Client: My target is a response regulator from Gammaproteobacteria, possibly just one domain of it: MSEHTDILSDAERAALAAVSAPPPARPVVLVVDDNPVNSEALMLYLKSKGIDGMTADGAQEALFKLHWEPRIALMITDLRMQPEDGLYLIHKVREMQEADRAALSIIVVSGDTDVKEAVDVMHLGVVDFLLKPVDLAKLLELVKRELKLA

My starting design is a 71-residue minibinder: MSNKEILELMIEMLEKEMKRQIKLFKEKLKKAGIDDKELEEKFKKIMENIFERNKKEILELIEEEEKKERQ

Predicted structure:
């Protein structure tokens, strides 16, 4: 009658591999603010909207996490931070040796606008420069667009 | 500090920032020699609307945190 052996097509093999493969790494947003309440609250908001987030309390912790967490695909940073400010942080990111790190998408948030600072920030190729108070719904839209999420 | 307490502090900080921005805008207009009360009021309204939308979002999150604690 039938002596068929089960031979998987290329499409069937691809489907089985896709089911067996680990899911793709989800992008993470790094929130940088020297006030931990600000960064943690924004991280909680993003997580409630289905976006993975982590925090840093300043430039040095942010650079450390960028070095060790390849899933970070977007950074949101305050400009006014101590001891190093957001401009210092952005410069250091753009100087990183890994091309994908140096090209990191960055959104800057500031409560005080200096024309020179705004020009300097824009020359470093940031995605957007937002004035405080930030509309959280608008920020979420920008984040989703940058992470290519629906 | 609990997630609820963090979110409550966020509302307080957002309100302080709104008030700071309204005050700063008034000072910038005064330094520029601009006396336009309609512009001041329009800016104030925009800032207040942003704060109220943000506050509503955060209050919803606080409510979700309270439900988690009950369960």
């Amino acid at each position: 009658m039938s002596e068929h052996t089960d031979i998987l097509s290329d499409a069937e093999r691809a489907a089985l591999a896709a089911v067996s493969a680990p899911p793709p790494a989800r992008p993470v947003v790094l929130v940088v603010d020297d006030n931990p309440v600000n960064s943690e609250a924004l991280m909680l908001y993003l997580k409630s909207k289905g976006i993975d987030g982590m925090t840093a309390d300043g430039a040095q912790e942010a650079l450390f996490k960028l070095h060790w967490e390849p899933r970070i695909a977007l950074m949101i940073t305050d400009l006014r931070m101590q001891p190093e400010d957001g401009l210092y942080l952005i410069h250091k990111v753009r100087e990183m040796q890994e091309a994908d790190r140096a090209a990191l998408s960055i959104i800057v948030v500031s409560g005080d606008t200096d024309v020179k600072e705004a020009v300097d920030v824009m020359h470093l190729g940031v995605v957007d420069f937002l004035l405080k108070p930030v509309d959280l719904a608008k920020l979420l839209e920008l984040v989703k667009r940058e992470l290519k999420l629906a | 500090m609990s997630n609820k307490e963090i979110l409550e502090l966020m509302i307080e900080m957002l309100e302080k920032e709104m008030k700071r921005q309204i005050k700063l805008f008034k000072e910038k207009l005064k330094k520029a020699g601009i006396d336009d009360k309609e512009l001041e009021e329009k800016f104030k309204k925009i800032m207040e609307n942003i704060f109220e939308r943000n506050k509503k979002e955060i209050l919803e999150l606080i409510e979700e945190e309270e439900k988690k604690e009950r369960q």

Where do they meet?

Consultant: Two binder helices cover the target's helical face from Val37 to Lys49, a loop around Gly111, and the stretch from Leu131 to Leu136. All the structures and binding changes here are computed, not measured. Each mutant is compared with the reference, the best design so far.

Client: Assuming Glu17→Gln were built, in the binder's first helix, would it beat the starting design?

Consultant: Most likely, yes, so it becomes the reference. Both side chains lie against the target's Lys132 and Pro133. The binder's Gln21 gains a hydrogen bond to the Lys132 backbone, while its Met13 leaves Val37 and its Met47 leaves Pro133. A neutral amide may settle better here than a charge.

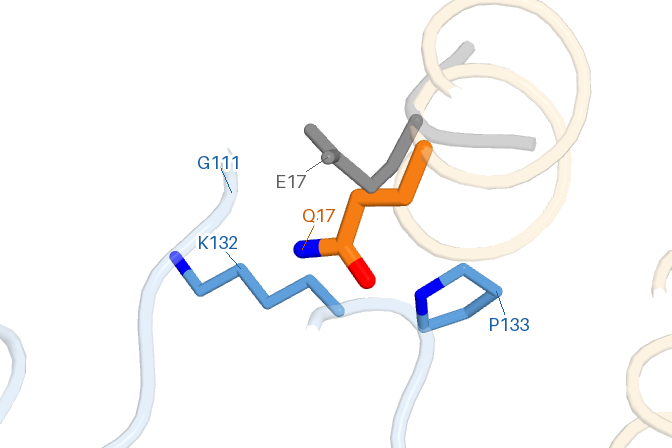
Glu17→Gln beside Gly111, Lys132 and Pro133, with the old side chain gray, the new one orange and target residues blue. Only one of the repeated predictions is pictured each time, with dashes for its possible hydrogen bonds; only those that persist from model to model count as bonds in the text.

Client: Does Gln21→Asn, a turn further along, weaken or strengthen binding?

Consultant: It is predicted to weaken it sharply. Gln21 hydrogen-bonds to the target's backbone at Gly111 and Lys132. The mutant has no reliable placement, so the cause stays open.

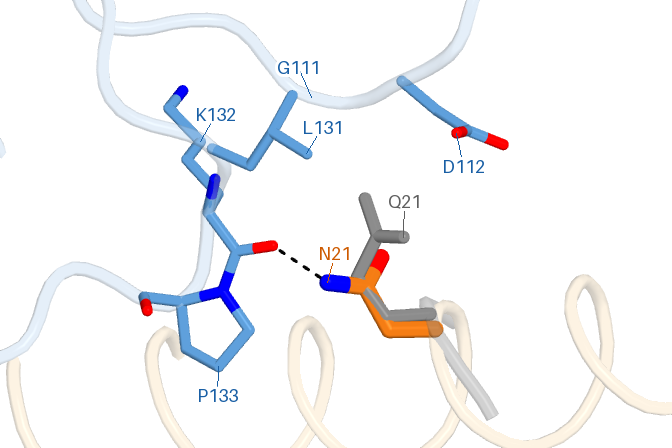
Gln21→Asn near the target's Gly111, Leu131 and Lys132.

Client: How would Gln17→Ala change the interaction?

Consultant: It would be expected to weaken it greatly. Alanine still touches the target's Pro133 but loses Lys132, probably because a lone methyl leaves too much space unfilled.

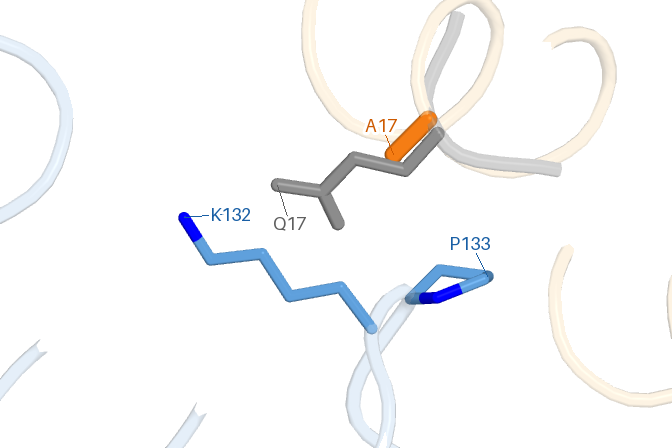
Gln17→Ala beside the target's Lys132 and Pro133.

Client: If Gln17→Arg were made, would it outdo the reference?

Consultant: Probably not; it is predicted to fall far short. No trustworthy pose emerges to replace glutamine's fit against the target's Lys132 and Pro133. A long, positive side chain beside a lysine may be unwelcome, but that is conjecture.

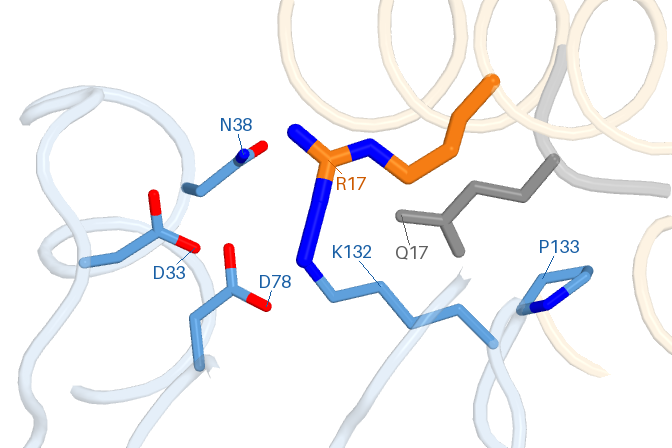
Gln17→Arg with the target's Asp33, Asn38, Asp78, Lys132 and Pro133.

Client: Does Met10→Phe, earlier in that helix, loosen or tighten binding?

Consultant: It tightens it in the prediction, and joins Gln17 in the reference. Methionine touches the target's Ala41 and Leu136; phenylalanine touches Asn38 and Ala41. The binder's Leu7 also reaches Ala41, though its Ile6 loses Leu44. The broad, rigid ring plausibly fills the room over the small alanine better.

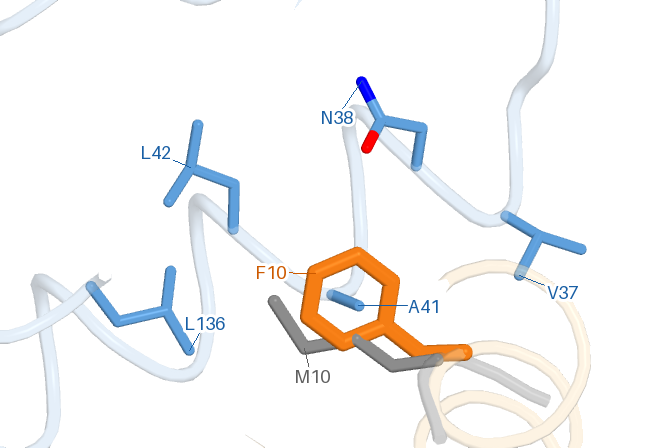
Met10→Phe among the target's Asn38, Ala41 and Leu136.

Client: What would Glu57→Leu, in the second helix, do to the interaction?

Consultant: It likely wouldn't change it, so Glu57 stays. Leucine keeps the contact with the target's Tyr45 and gives up a salt bridge to Lys49. That bridge may be worth little, as is common near solvent.

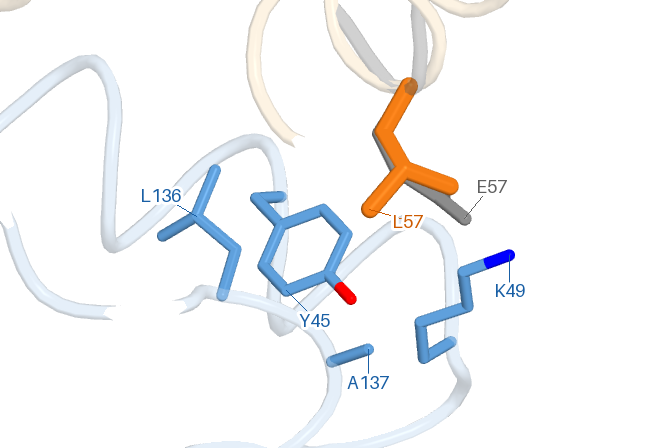
Glu57→Leu near the target's Tyr45 and Lys49.

Client: Supposing Gln17→Leu were built, would it be predicted to bind better than the reference?

Consultant: Probably not; it is expected to fall short. Leucine still meets the target's Lys132 and Pro133, and the binder's Met47 regains Pro133, so the contacts don't explain the loss. Across the swaps here, the spot seems to prefer a medium-length, neutral, polar side chain.

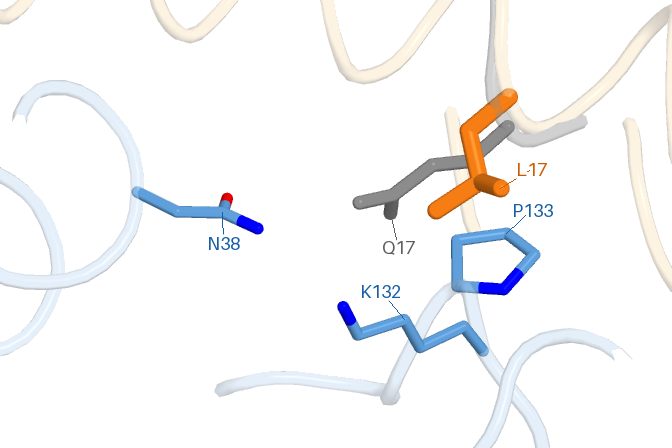
Gln17→Leu beside the target's Asn38, Lys132 and Pro133.

Client: Does Arg53→Ile, in the second helix, weaken or strengthen binding?

Consultant: Neither; predicted binding is steady, and Arg53 stays. Arginine forms a salt bridge with the target's Asp135, whereas isoleucine makes no lasting contact, and the binder's Glu57 slips off Tyr45. This charge pair also looks dispensable.

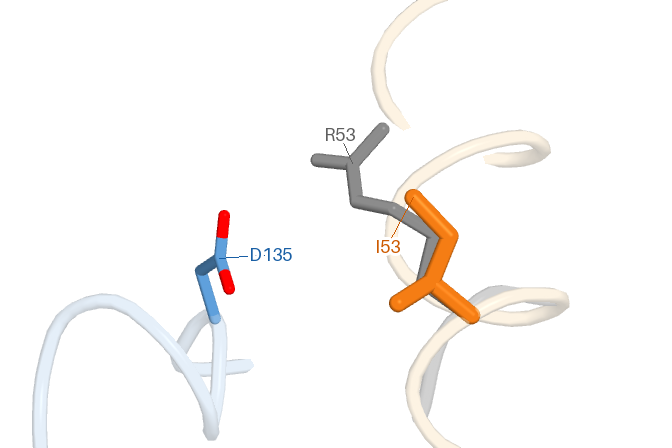
Arg53→Ile opposite the target's Asp135.

Client: How would Met13→Gln and Leu14→Asn together, in the first helix, affect the interaction?

Consultant: They should strengthen it, by the prediction, and both enter the reference. Position 13 trades the target's Asn38 for Val37. Asn14 rests against Pro133, which leucine only grazes, and the binder's Met47 returns to that proline. Closer contact around Pro133 may help, but neither swap can be credited alone.

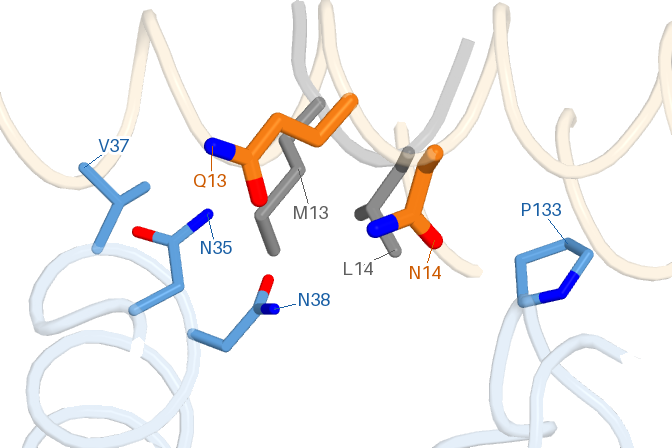
Met13→Gln and Leu14→Asn near the target's Val37, Asn38 and Pro133.

Client: Assuming Leu61→Ile were built, late in the second helix, would it beat that reference?

Consultant: Probably not; they'd be even, and Leu61 stays. Leucine touches the target's Leu44 and Ser48, isoleucine Tyr45 and Ser48, and the binder's Gln21 loses Leu131. Either hydrophobic shape seems to serve this patch.

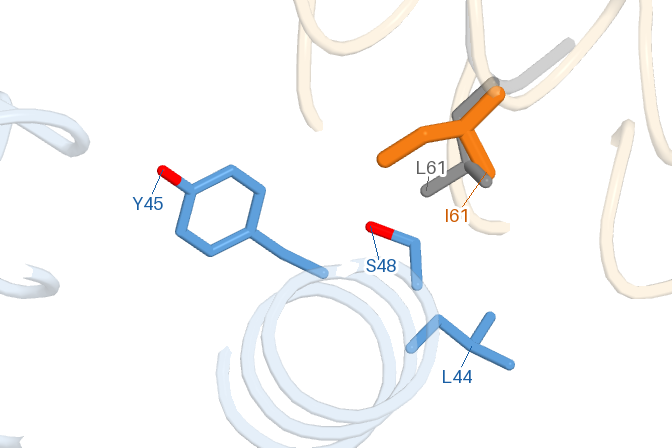
Leu61→Ile against the target's Leu44, Tyr45 and Ser48.

Client: Does Ile6→Glu, early in the first helix, strengthen or weaken binding?

Consultant: It weakens the modelled binding. Isoleucine covers the target's Glu40 and Ala41; glutamate loses Ala41 and puts a negative charge beside Glu40, which probably repels it. The binder's Arg20 gains a salt bridge to Asp112, but its Gln21 loses Leu131 and its Leu61 loses Ser48.

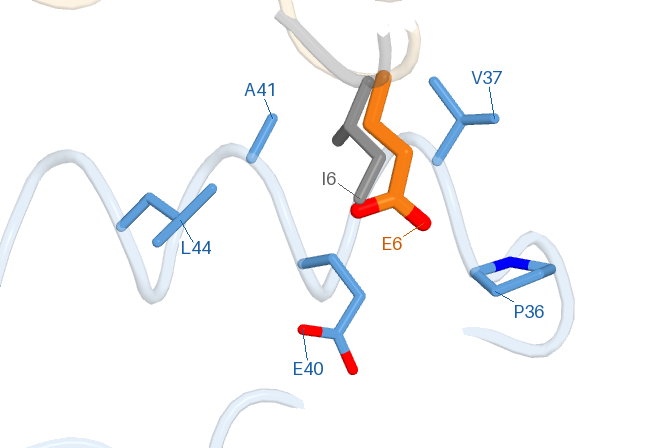
Ile6→Glu near the target's Glu40 and Ala41.

Client: How would Leu7→Phe, next door, change the interaction?

Consultant: It likely wouldn't, so Leu7 stays. The ring keeps the target's Leu44 but loses Ala41, while the binder's Ile6 picks up Leu44 and its Phe10 picks up Leu136. The hydrophobic contacts seem merely redistributed.

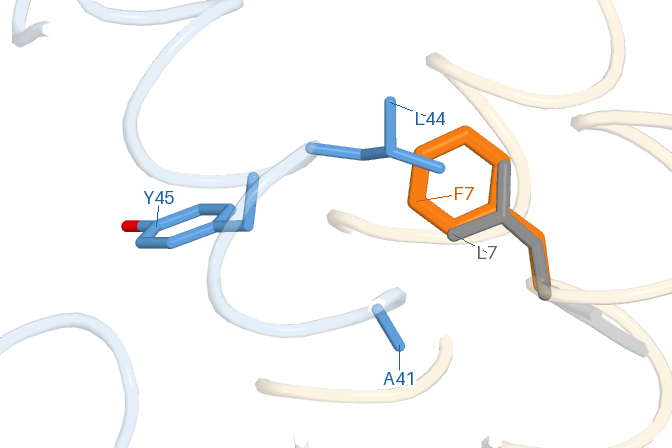
Leu7→Phe beside the target's Ala41 and Leu44.

Client: If Gln21→Thr were made, would it be expected to outbind the reference?

Consultant: Probably not; they'd be level, and Gln21 stays. Threonine keeps the hydrogen bond to the target's Lys132 backbone but loses Gly111 and Leu131, and the binder's Gln13 leaves Val37. The Lys132 bond may suffice. Threonine is short too, so length alone can't explain the asparagine result.

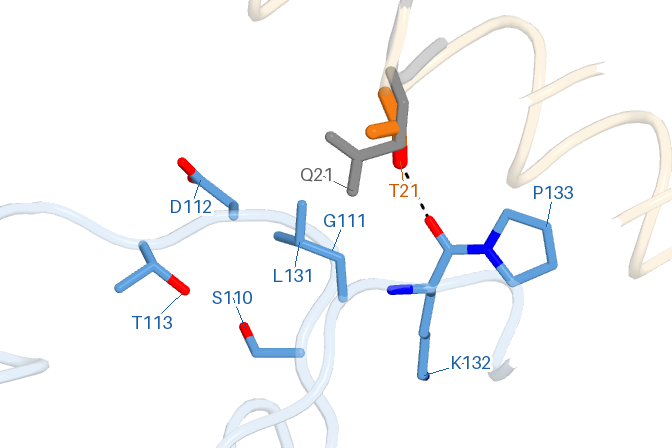
Gln21→Thr near the target's Gly111, Leu131 and Lys132.

Client: Does Gln13→Leu tighten or loosen binding?

Consultant: Neither; the prediction holds steady, and Gln13 stays. Glutamine touches the target's Val37, and leucine touches Asn38 instead. The earlier paired gain apparently doesn't require an amide at 13, though that still doesn't isolate Asn14's part.

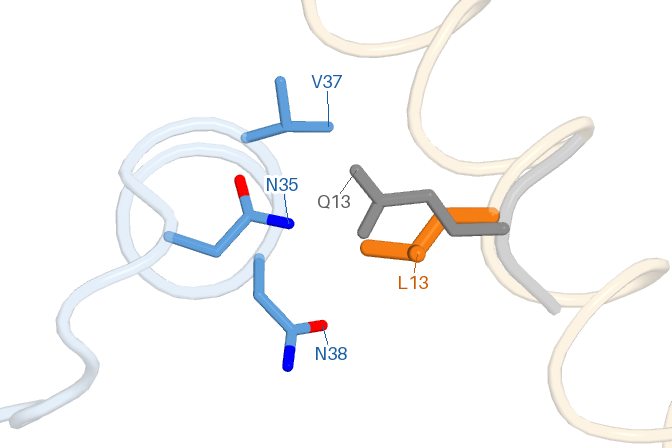
Gln13→Leu by the target's Asn35, Val37 and Asn38.

Client: What would Asn54→Ile, in the second helix, do to the interaction?

Consultant: It is expected to weaken it. Asparagine hydrogen-bonds to the target's backbone at Val134 and Leu136. Isoleucine touches both, plus Pro133, but its side chain offers no such bonds, probably leaving those backbone groups covered and unpaired. The binder's Leu61 also loses Ser48, and new bonds from its Arg20 to Gly111 and Asp112 don't compensate.

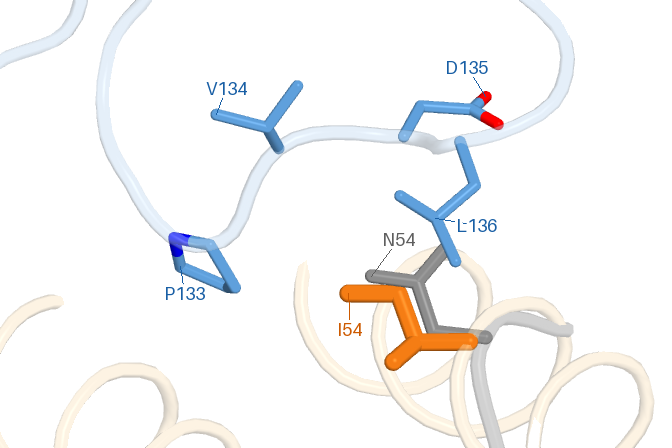
Asn54→Ile against the target's Pro133, Val134 and Leu136.

Client: Assuming Lys28→Thr were built, late in the first helix, would it beat the reference?

Consultant: Probably not; they'd be even, so Lys28 stays. Lysine hydrogen-bonds to the target's Thr113, threonine has no consistent partner, and the binder's Met47 loses Pro133. That peripheral bond seems to add little.

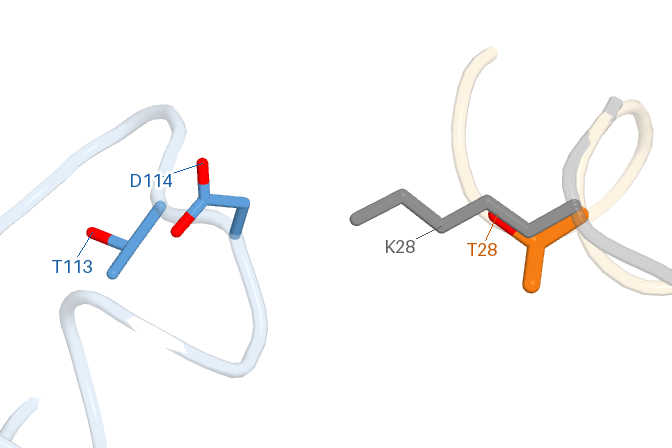
Lys28→Thr near the target's Thr113 and Asp114.

Client: Which design comes out best overall?

Consultant: The one carrying Met10→Phe, Met13→Gln, Leu14→Asn and Glu17→Gln. It is predicted to bind far better than the start, with a confidently modelled interface: MSNKEILELFIEQNEKQMKRQIKLFKEKLKKAGIDDKELEEKFKKIMENIFERNKKEILELIEEEEKKERQ

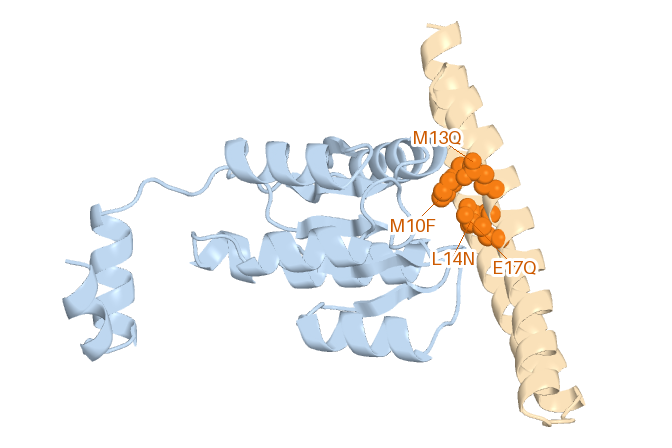
The final complex, with the target pale blue, the binder pale orange and side chains that differ from the start as orange spheres.

Client: So what does this target want from a binder?

Consultant: The predictions favor hydrophobic cover on the target's helix around Ala41 and Leu44, with phenylalanine at binder position 10 and isoleucine at 6. Position 7 accepts leucine or phenylalanine, and 61 leucine or isoleucine.

Along the target's Lys132 to Leu136, they favor neutral polar side chains: glutamine at binder position 17, glutamine or threonine at 21 to bond with the Lys132 backbone, and asparagine at 54 for the backbone of Val134 and Leu136. Asn14 beside Pro133 is supported only as part of its pair with Gln13, where leucine does about as well.

The binder's charged residues at 28, 53 and 57 each look replaceable, at least singly. The predictions argue against a negative charge at 6 facing the target's Glu40, isoleucine at 54, asparagine at 21, and glutamate, leucine or especially alanine or arginine at 17.